# Fitting a minibinder to the helices of shikimate kinase

How does a protein grip a surface that is part grease and part charge? Our site on shikimate kinase from Trebonia is mostly helical, with alanine, glycine, leucine and phenylalanine lying alongside charged side chains. A binder has to cover the nonpolar groups while leaving the polar ones with water or a partner.

Here is the target: MIGTATTTDEDTSGGLVRGPGTGVVLVGPPTAGKSSVGALLAAELRVPFADTDALVATAAHKPVGDIFVDDGELVFREFERGAVALGLDAIKPEGGVLALGSGAVLDPDVRRMIAGQVIVYLEAGFATVAKRTGMDRPRVVIPGNPRGRLRAMLDERRPVYAELATLTVSTDDMAAEEVAADLAARLRG

We start from this 91-residue minibinder: SKEEVKALLRKAIKVVKKNGYNNLPLIKIFLQVVWNAVTKHGLDPESSDEDDRELMKEAFKVIEDASKNPKTAKATKKFLKKLKKYKESQQ

The two are predicted to dock like this:
Amino acid sequence: MIGTATTTDEDTSGGLVRGPGTGVVLVGPPTAGKSSVGALLAAELRVPFADTDALVATAAHKPVGDIFVDDGELVFREFERGAVALGLDAIKPEGGVLALGSGAVLDPDVRRMIAGQVIVYLEAGFATVAKRTGMDRPRVVIPGNPRGRLRAMLDERRPVYAELATLTVSTDDMAAEEVAADLAARLRG
Amino acid sequence: SKEEVKALLRKAIKVVKKNGYNNLPLIKIFLQVVWNAVTKHGLDPESSDEDDRELMKEAFKVIEDASKNPKTAKATKKFLKKLKKYKESQQ
């Protein structure tokens, strides 16, 4: 069985080789590059791309951050669940790529919805995330220990990403184009 | 943009119909898209533009069907009251 390819989906006509209804879902912490890597990967594979934060922002006619401030986290999470369902439907028939907001996987309903997809964890270490979010230079005293909160959030979420993942790719030393190319090669092989 | 909202609305209509109107998160984001379409882009089922008119008629049919489903009826009926008040304020 190993190493013998059947002829079920033998061509690389621009979709995933997993068969109908199977997409690629990108998970990972803030600033891991889910949107940029996802768009590049989808372009390379010639498949659709969707991003749950972008879907929510378009639906609400405002940035996700403003939804949190104006309407609260519970409202955002309700919209996010809907956006995951919309995004999956948009990408699954053609084996497309869906980028999830970093906290989406904490919701059991979201985890059930993405079950059976190829889940790619874009990994970024604490130092990398801190740098990309501007928390690597504590020249200004910031109340509430924001670096500690970031570390706690990452420590909480990493086990969830790792447990869900079909594939894991470190982004610490890679440009988005390099990550997308690496993923495309792995998904084809 | 108006074209992005229309595209999202078409997709949301399709997905809601496929899921049988009983998925509350889907209905809530769909209703939010309709709200955006009406209040930010002026889309209306009586529009002179045929594509806009047909899209919005289909969206309101989805709303009508969702108002009959026990899981989504309350949110949908609340939305319809809100939309009616908005339209009256524009007249």

All structures and outcomes here are computed rather than measured, with each mutation judged from a predicted complex.

The binder's first helix reaches target L86 and D89, while its second lies across target A59 and F79 and extends to the loop residue H61. Each variant is built on the best design so far, the incumbent, and compared with it.

## P25I

P25I is predicted to bind far worse. Binder P25, in the second helix, rests against target R81, but the variant has no reliable placement, so contacts cannot explain the loss. Perhaps proline's rigid ring shapes the backbone here.

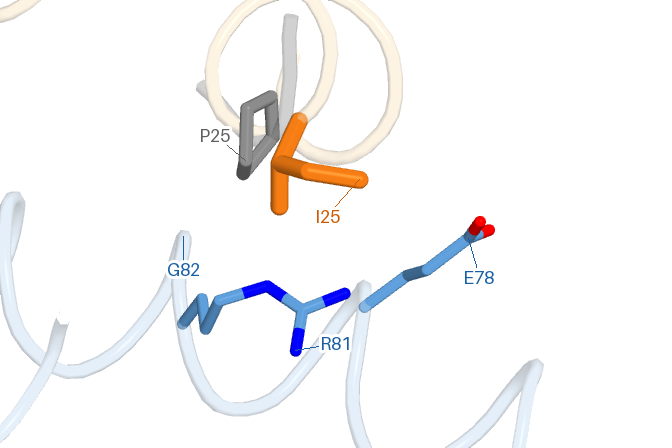
P25I overlaid on the earlier pose, with the old side chain gray, the new one orange and target E78, R81 and G82 blue. Dashes in these pictures mark polar contacts in a single prediction; some don't hold up in repeat predictions, and the text doesn't count them.

## N36R and K40R

With N36R and K40R, predicted binding is much worse. Both original residues touch target H61, and binder N36 hydrogen-bonds to the backbone of target T58. No dependable complex emerges with the arginines, and either could be responsible.

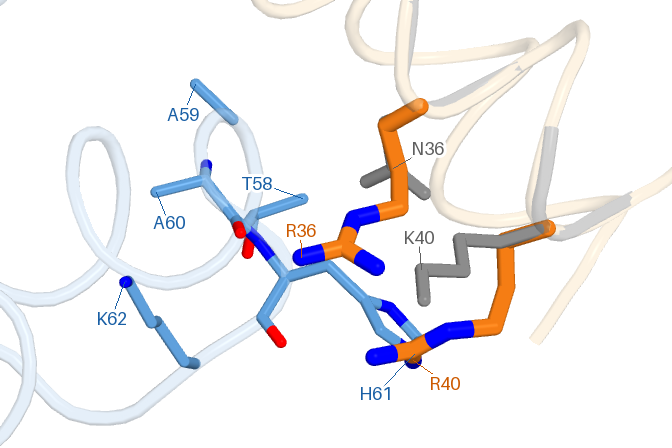
N36R and K40R on the earlier pose, near target T58, A59, A60 and H61.

## V15A

V15A is predicted to bind better and becomes the incumbent. In the first helix, valine touches target L86 and D89, whereas alanine touches only D89. Binder K11 leaves target A90, but binder N19 gains a hydrogen bond to D89. The smaller side chain plausibly makes room for that bond.

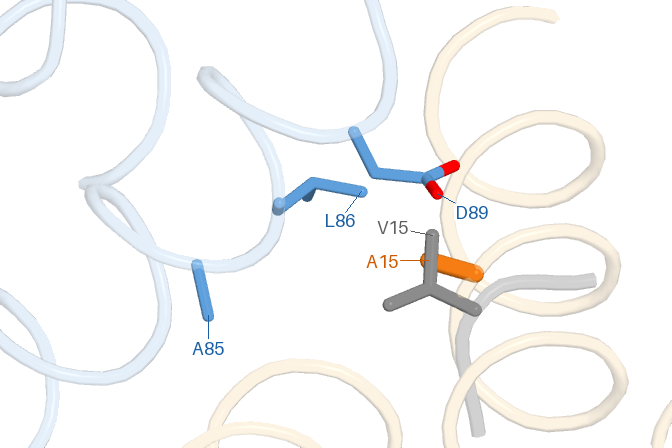
V15A beside target A85, L86 and D89.

## K28Y and V33L

Together, K28Y and V33L are predicted to bind far worse. Tyrosine replaces a salt bridge to target E78 with simple packing, while leucine, like valine, meets target A59. Binder L8 shifts from A59 to target L55 and L86, and binder N19 loses its hydrogen bond, suggesting a wider disturbance.

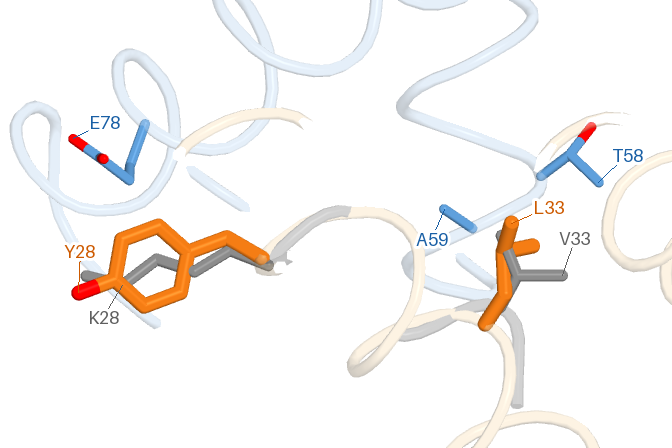
K28Y and V33L with target T58, A59 and E78.

## L8F and K28M

Predicted binding is also much worse with L8F and K28M. In the incumbent, binder L8 lies against target T58 and A59, and binder K28 pairs with target E78. The variant adds bulk and removes a charge, but its placement is too uncertain to interpret.

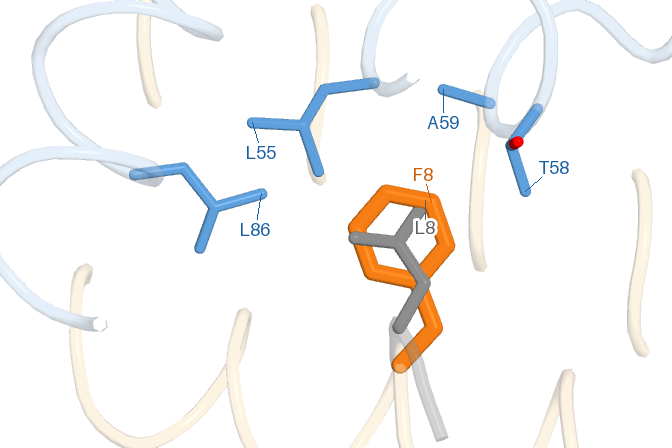
L8F near target L55, T58, A59 and L86.

## Q32L

Q32L is predicted to bind better, and we carry it forward. Leucine covers the same target residues as glutamine, A59, A60 and F79, and neighbouring binder I29 now reaches target V56. This patch is nonpolar, so leucine probably fits without the cost of stripping water from an amide.

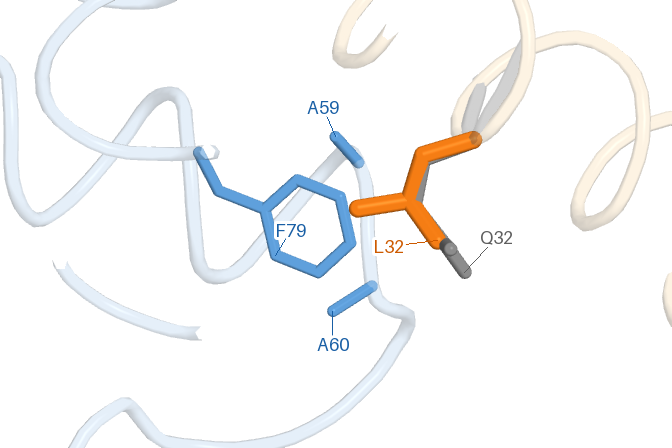
Q32L against target A59, A60 and F79.

## A15I and L26F

The variant with A15I and L26F is predicted to bind far worse. Isoleucine adds contact with target L86, while binder position 26 moves from L86 to target A85. Binder N19 loses its bond and I29 leaves target V56. Crowding at position 15 may contribute, though the phenylalanine could too.

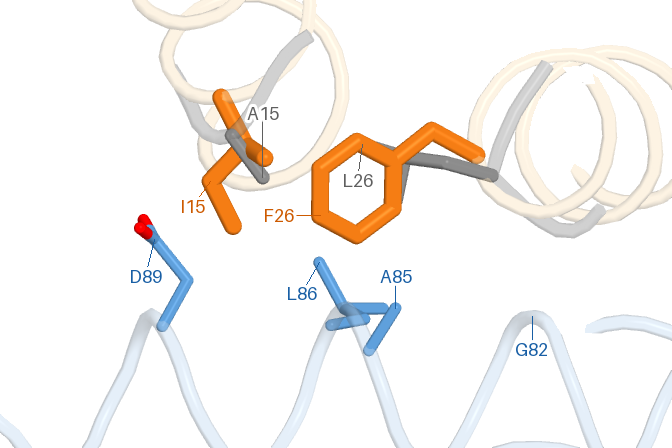
A15I and L26F with target G82, A85, L86 and D89.

## I29F

I29F makes predicted binding worse. The ring keeps isoleucine's contacts with target V56, A59 and G82, adds L55, A83 and L86, and gives up F79. Wider reach need not mean better fit, and a rigid ring may suit this space poorly.

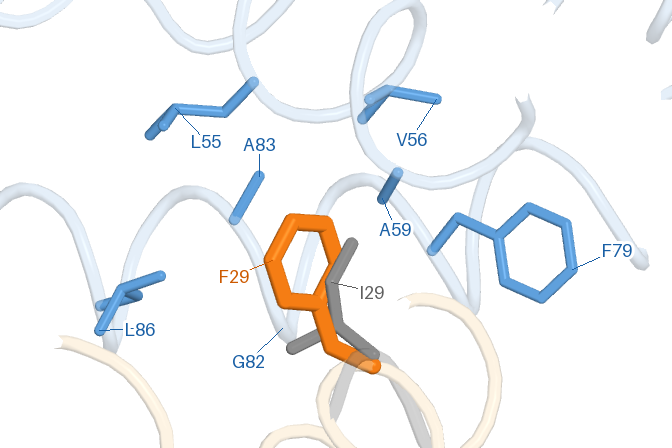
I29F among target L55, V56, A59, F79, G82, A83 and L86.

## L8N and A12D

With L8N and A12D, the design is predicted to bind much worse. Binder L8 had covered target T58 and A59, while A12 grazed target L86. The variant finds no convincing position, possibly because polar groups are costly beside this largely nonpolar surface.

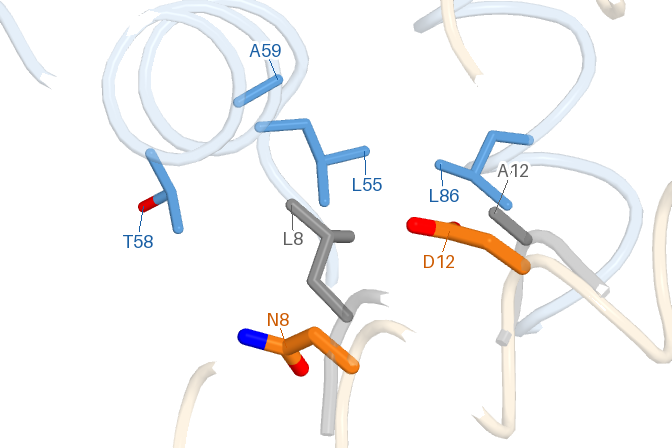
L8N and A12D on the earlier pose, near target T58, A59 and L86.

## A15K and H41L

A15K with H41L is predicted to bind worse. Lysine reaches target L86 and forms a salt bridge with D89, but binder N19 loses its bond there. Binder position 41 gives up its faint contact with target H61, and binder N36 switches backbone partners from target T58 to A60. A new salt bridge evidently guarantees nothing.

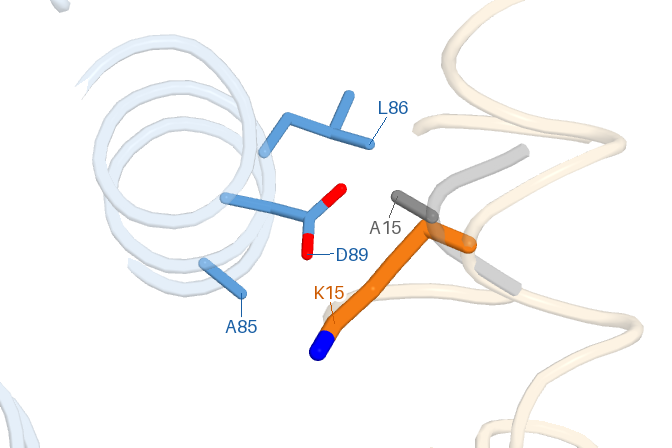
A15K beside target A85, L86 and D89.

## K18R and K40H

The pair K18R and K40H is predicted to bind better, and both join the incumbent. Arginine preserves the salt bridge to target D89. Histidine adds a hydrogen bond to target H61, which lysine only leaned against, and binder N36 now bonds to H61 too. That network may explain the gain, although neither mutation is tested alone.

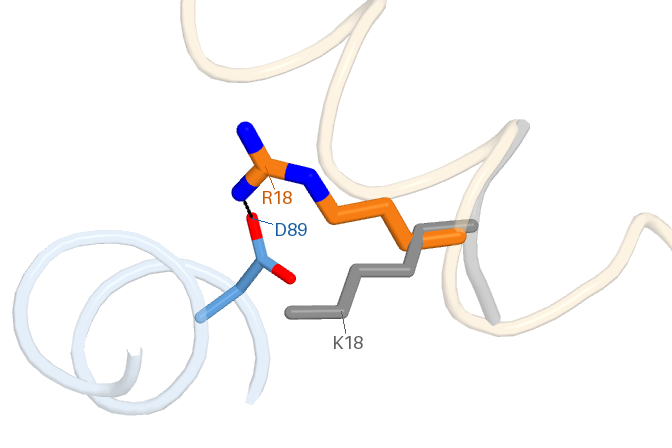
K18R facing target D89.

## A15Y and N23D

Predicted binding gets worse with A15Y and N23D. Tyrosine spreads beyond target D89 onto A85 and L86, and binder loop position 23 exchanges a light touch on A85 for a salt bridge to target R81. Once again, a larger residue at binder position 15 accompanies loss of the N19 hydrogen bond.

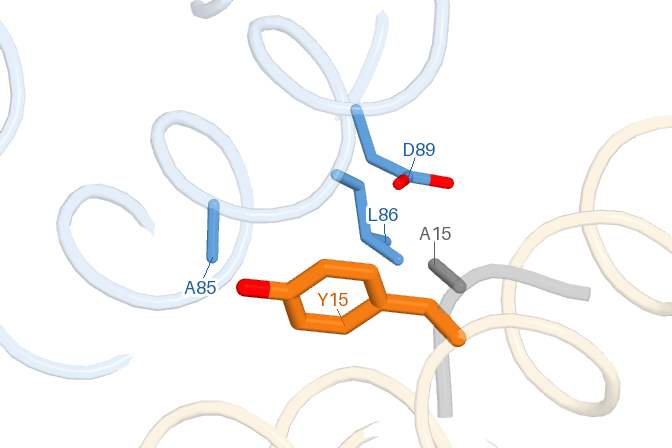
A15Y over target A85, L86 and D89.

## I29R and N36A

I29R plus N36A is predicted to bind far worse, leaving no trustworthy arrangement to inspect. Arginine brings charge where isoleucine met target A59, F79 and G82. Alanine cannot make asparagine's hydrogen bonds to target T58 and H61. Either change could be costly.

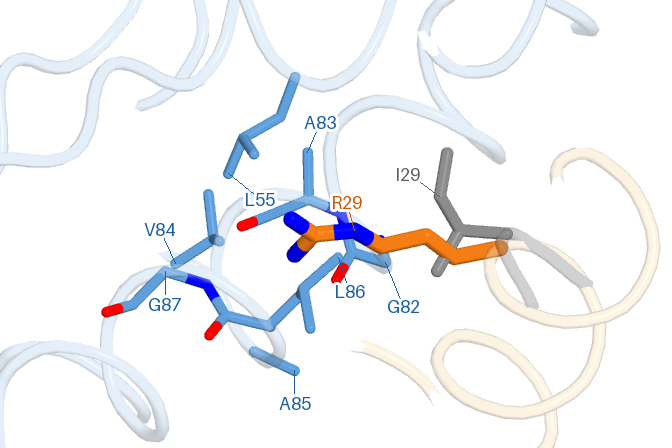
I29R on the earlier pose, near target L55, G82, A83 and L86.

## K14R and K28N

K14R and K28N leave predicted binding about the same, so the incumbent stays. Binder position 14 still only skims target D89, while binder R18 gains a bond to that residue's backbone. Asparagine brushes target F79 and forfeits the salt bridge to E78, which appears dispensable in this setting.

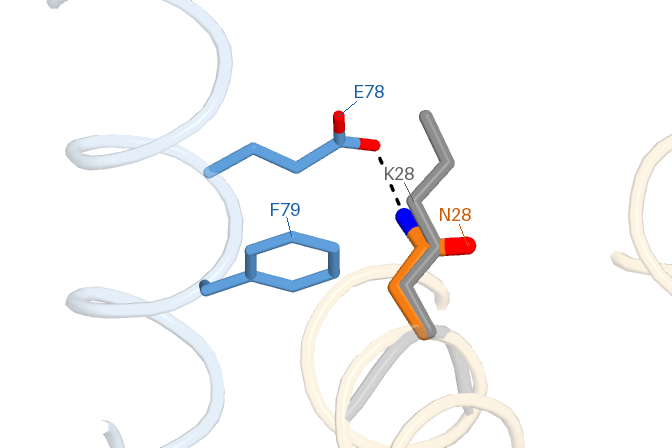
K28N near target E78 and F79.

## K11L and K87V

With K11L and K87V, predicted binding is essentially unchanged, and neither is kept. Leucine settles onto target L86 and A90, where lysine hardly reached L86. Binder position 87, in the fourth helix, makes no lasting target contact either way. The added packing brings no evident benefit.

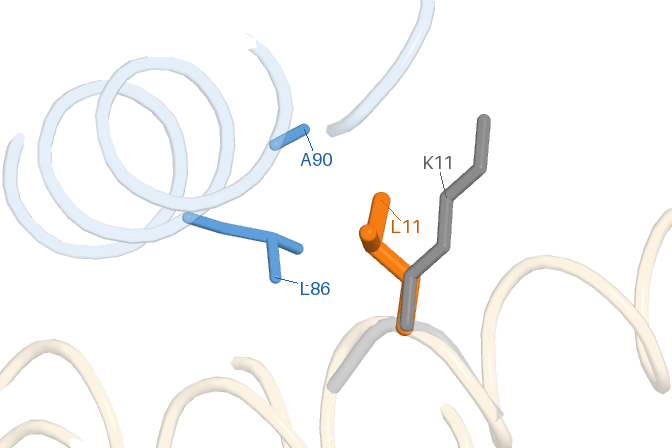
K11L beside target L86 and A90.

## L32I and V33K

Combining L32I and V33K makes predicted binding much worse. Both original residues contact target A59, with binder L32 also covering target A60 and F79. The variant cannot be placed reliably. Charge near this patch, or isoleucine's branching close to the helix backbone, may be the difficulty.

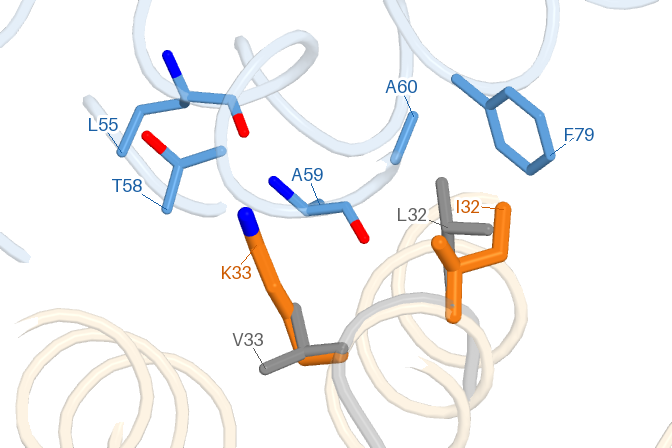
L32I and V33K on the earlier pose, near target A59, A60 and F79.

## H40N

H40N is predicted to bind about as well as the incumbent, which we retain. Asparagine still touches target H61, but the hydrogen bonds to H61 from binder positions 36 and 40 disappear. That cautions us against crediting the earlier gain to those bonds.

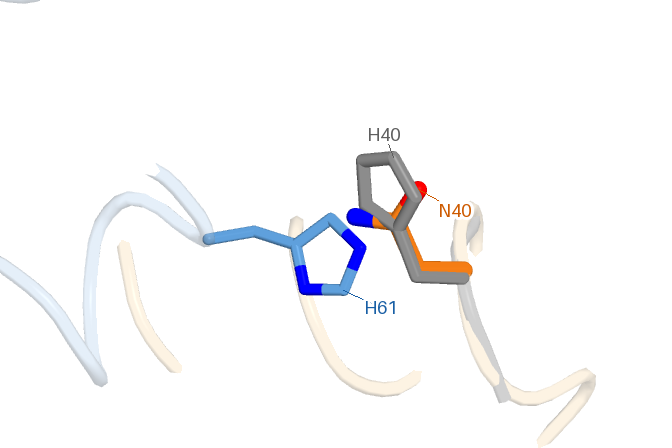
H40N next to target H61.

## L8Q and I29L

L8Q with I29L comes out level in predicted binding and is not adopted. Glutamine keeps target T58, leaves A59 and hydrogen-bonds to the backbone of L55. Leucine retains target A59, F79 and G82 and adds A83 and L86. Both may be tolerated, or one may offset the other.

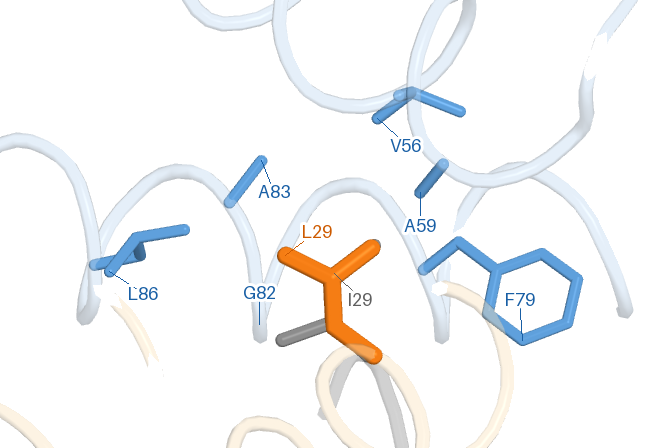
I29L among target A59, F79, G82, A83 and L86.

## V15A, K18R, Q32L and K40H together

The best design carries these four mutations and is predicted to bind far better than the start, with a confidently modelled interface.

Its sequence is: SKEEVKALLRKAIKAVKRNGYNNLPLIKIFLLVVWNAVTHHGLDPESSDEDDRELMKEAFKVIEDASKNPKTAKATKKFLKKLKKYKESQQ

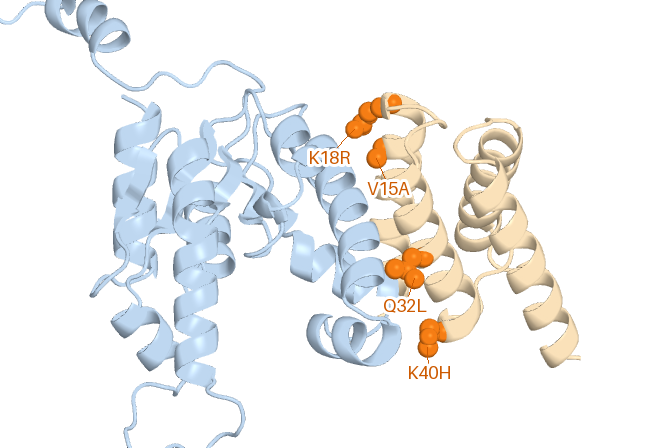
The whole complex, with the target pale blue, the binder pale orange and the mutated side chains as orange spheres.

So what does this target want? The predictions favor an aliphatic centre on the binder's second helix: leucine at 32 and isoleucine, or perhaps leucine, at 29, covering target A59 and F79. Binder P25 is worth preserving, and L26 and V33 supply flanking contacts.

Around target D89, they favor a small alanine at binder position 15, with N19 hydrogen-bonding and R18 supplying positive charge. At the other end, binder N36 holds the backbone of target T58, while histidine or asparagine at binder position 40 suits target H61.

They discourage an aromatic ring at binder position 29 and bulk at 15. Paired mutations also suggest avoiding charge at 12, 29 or 33, and arginines at 36 and 40 together. On this surface, the predictions reward side chains of fitting size and polarity more consistently than added contacts.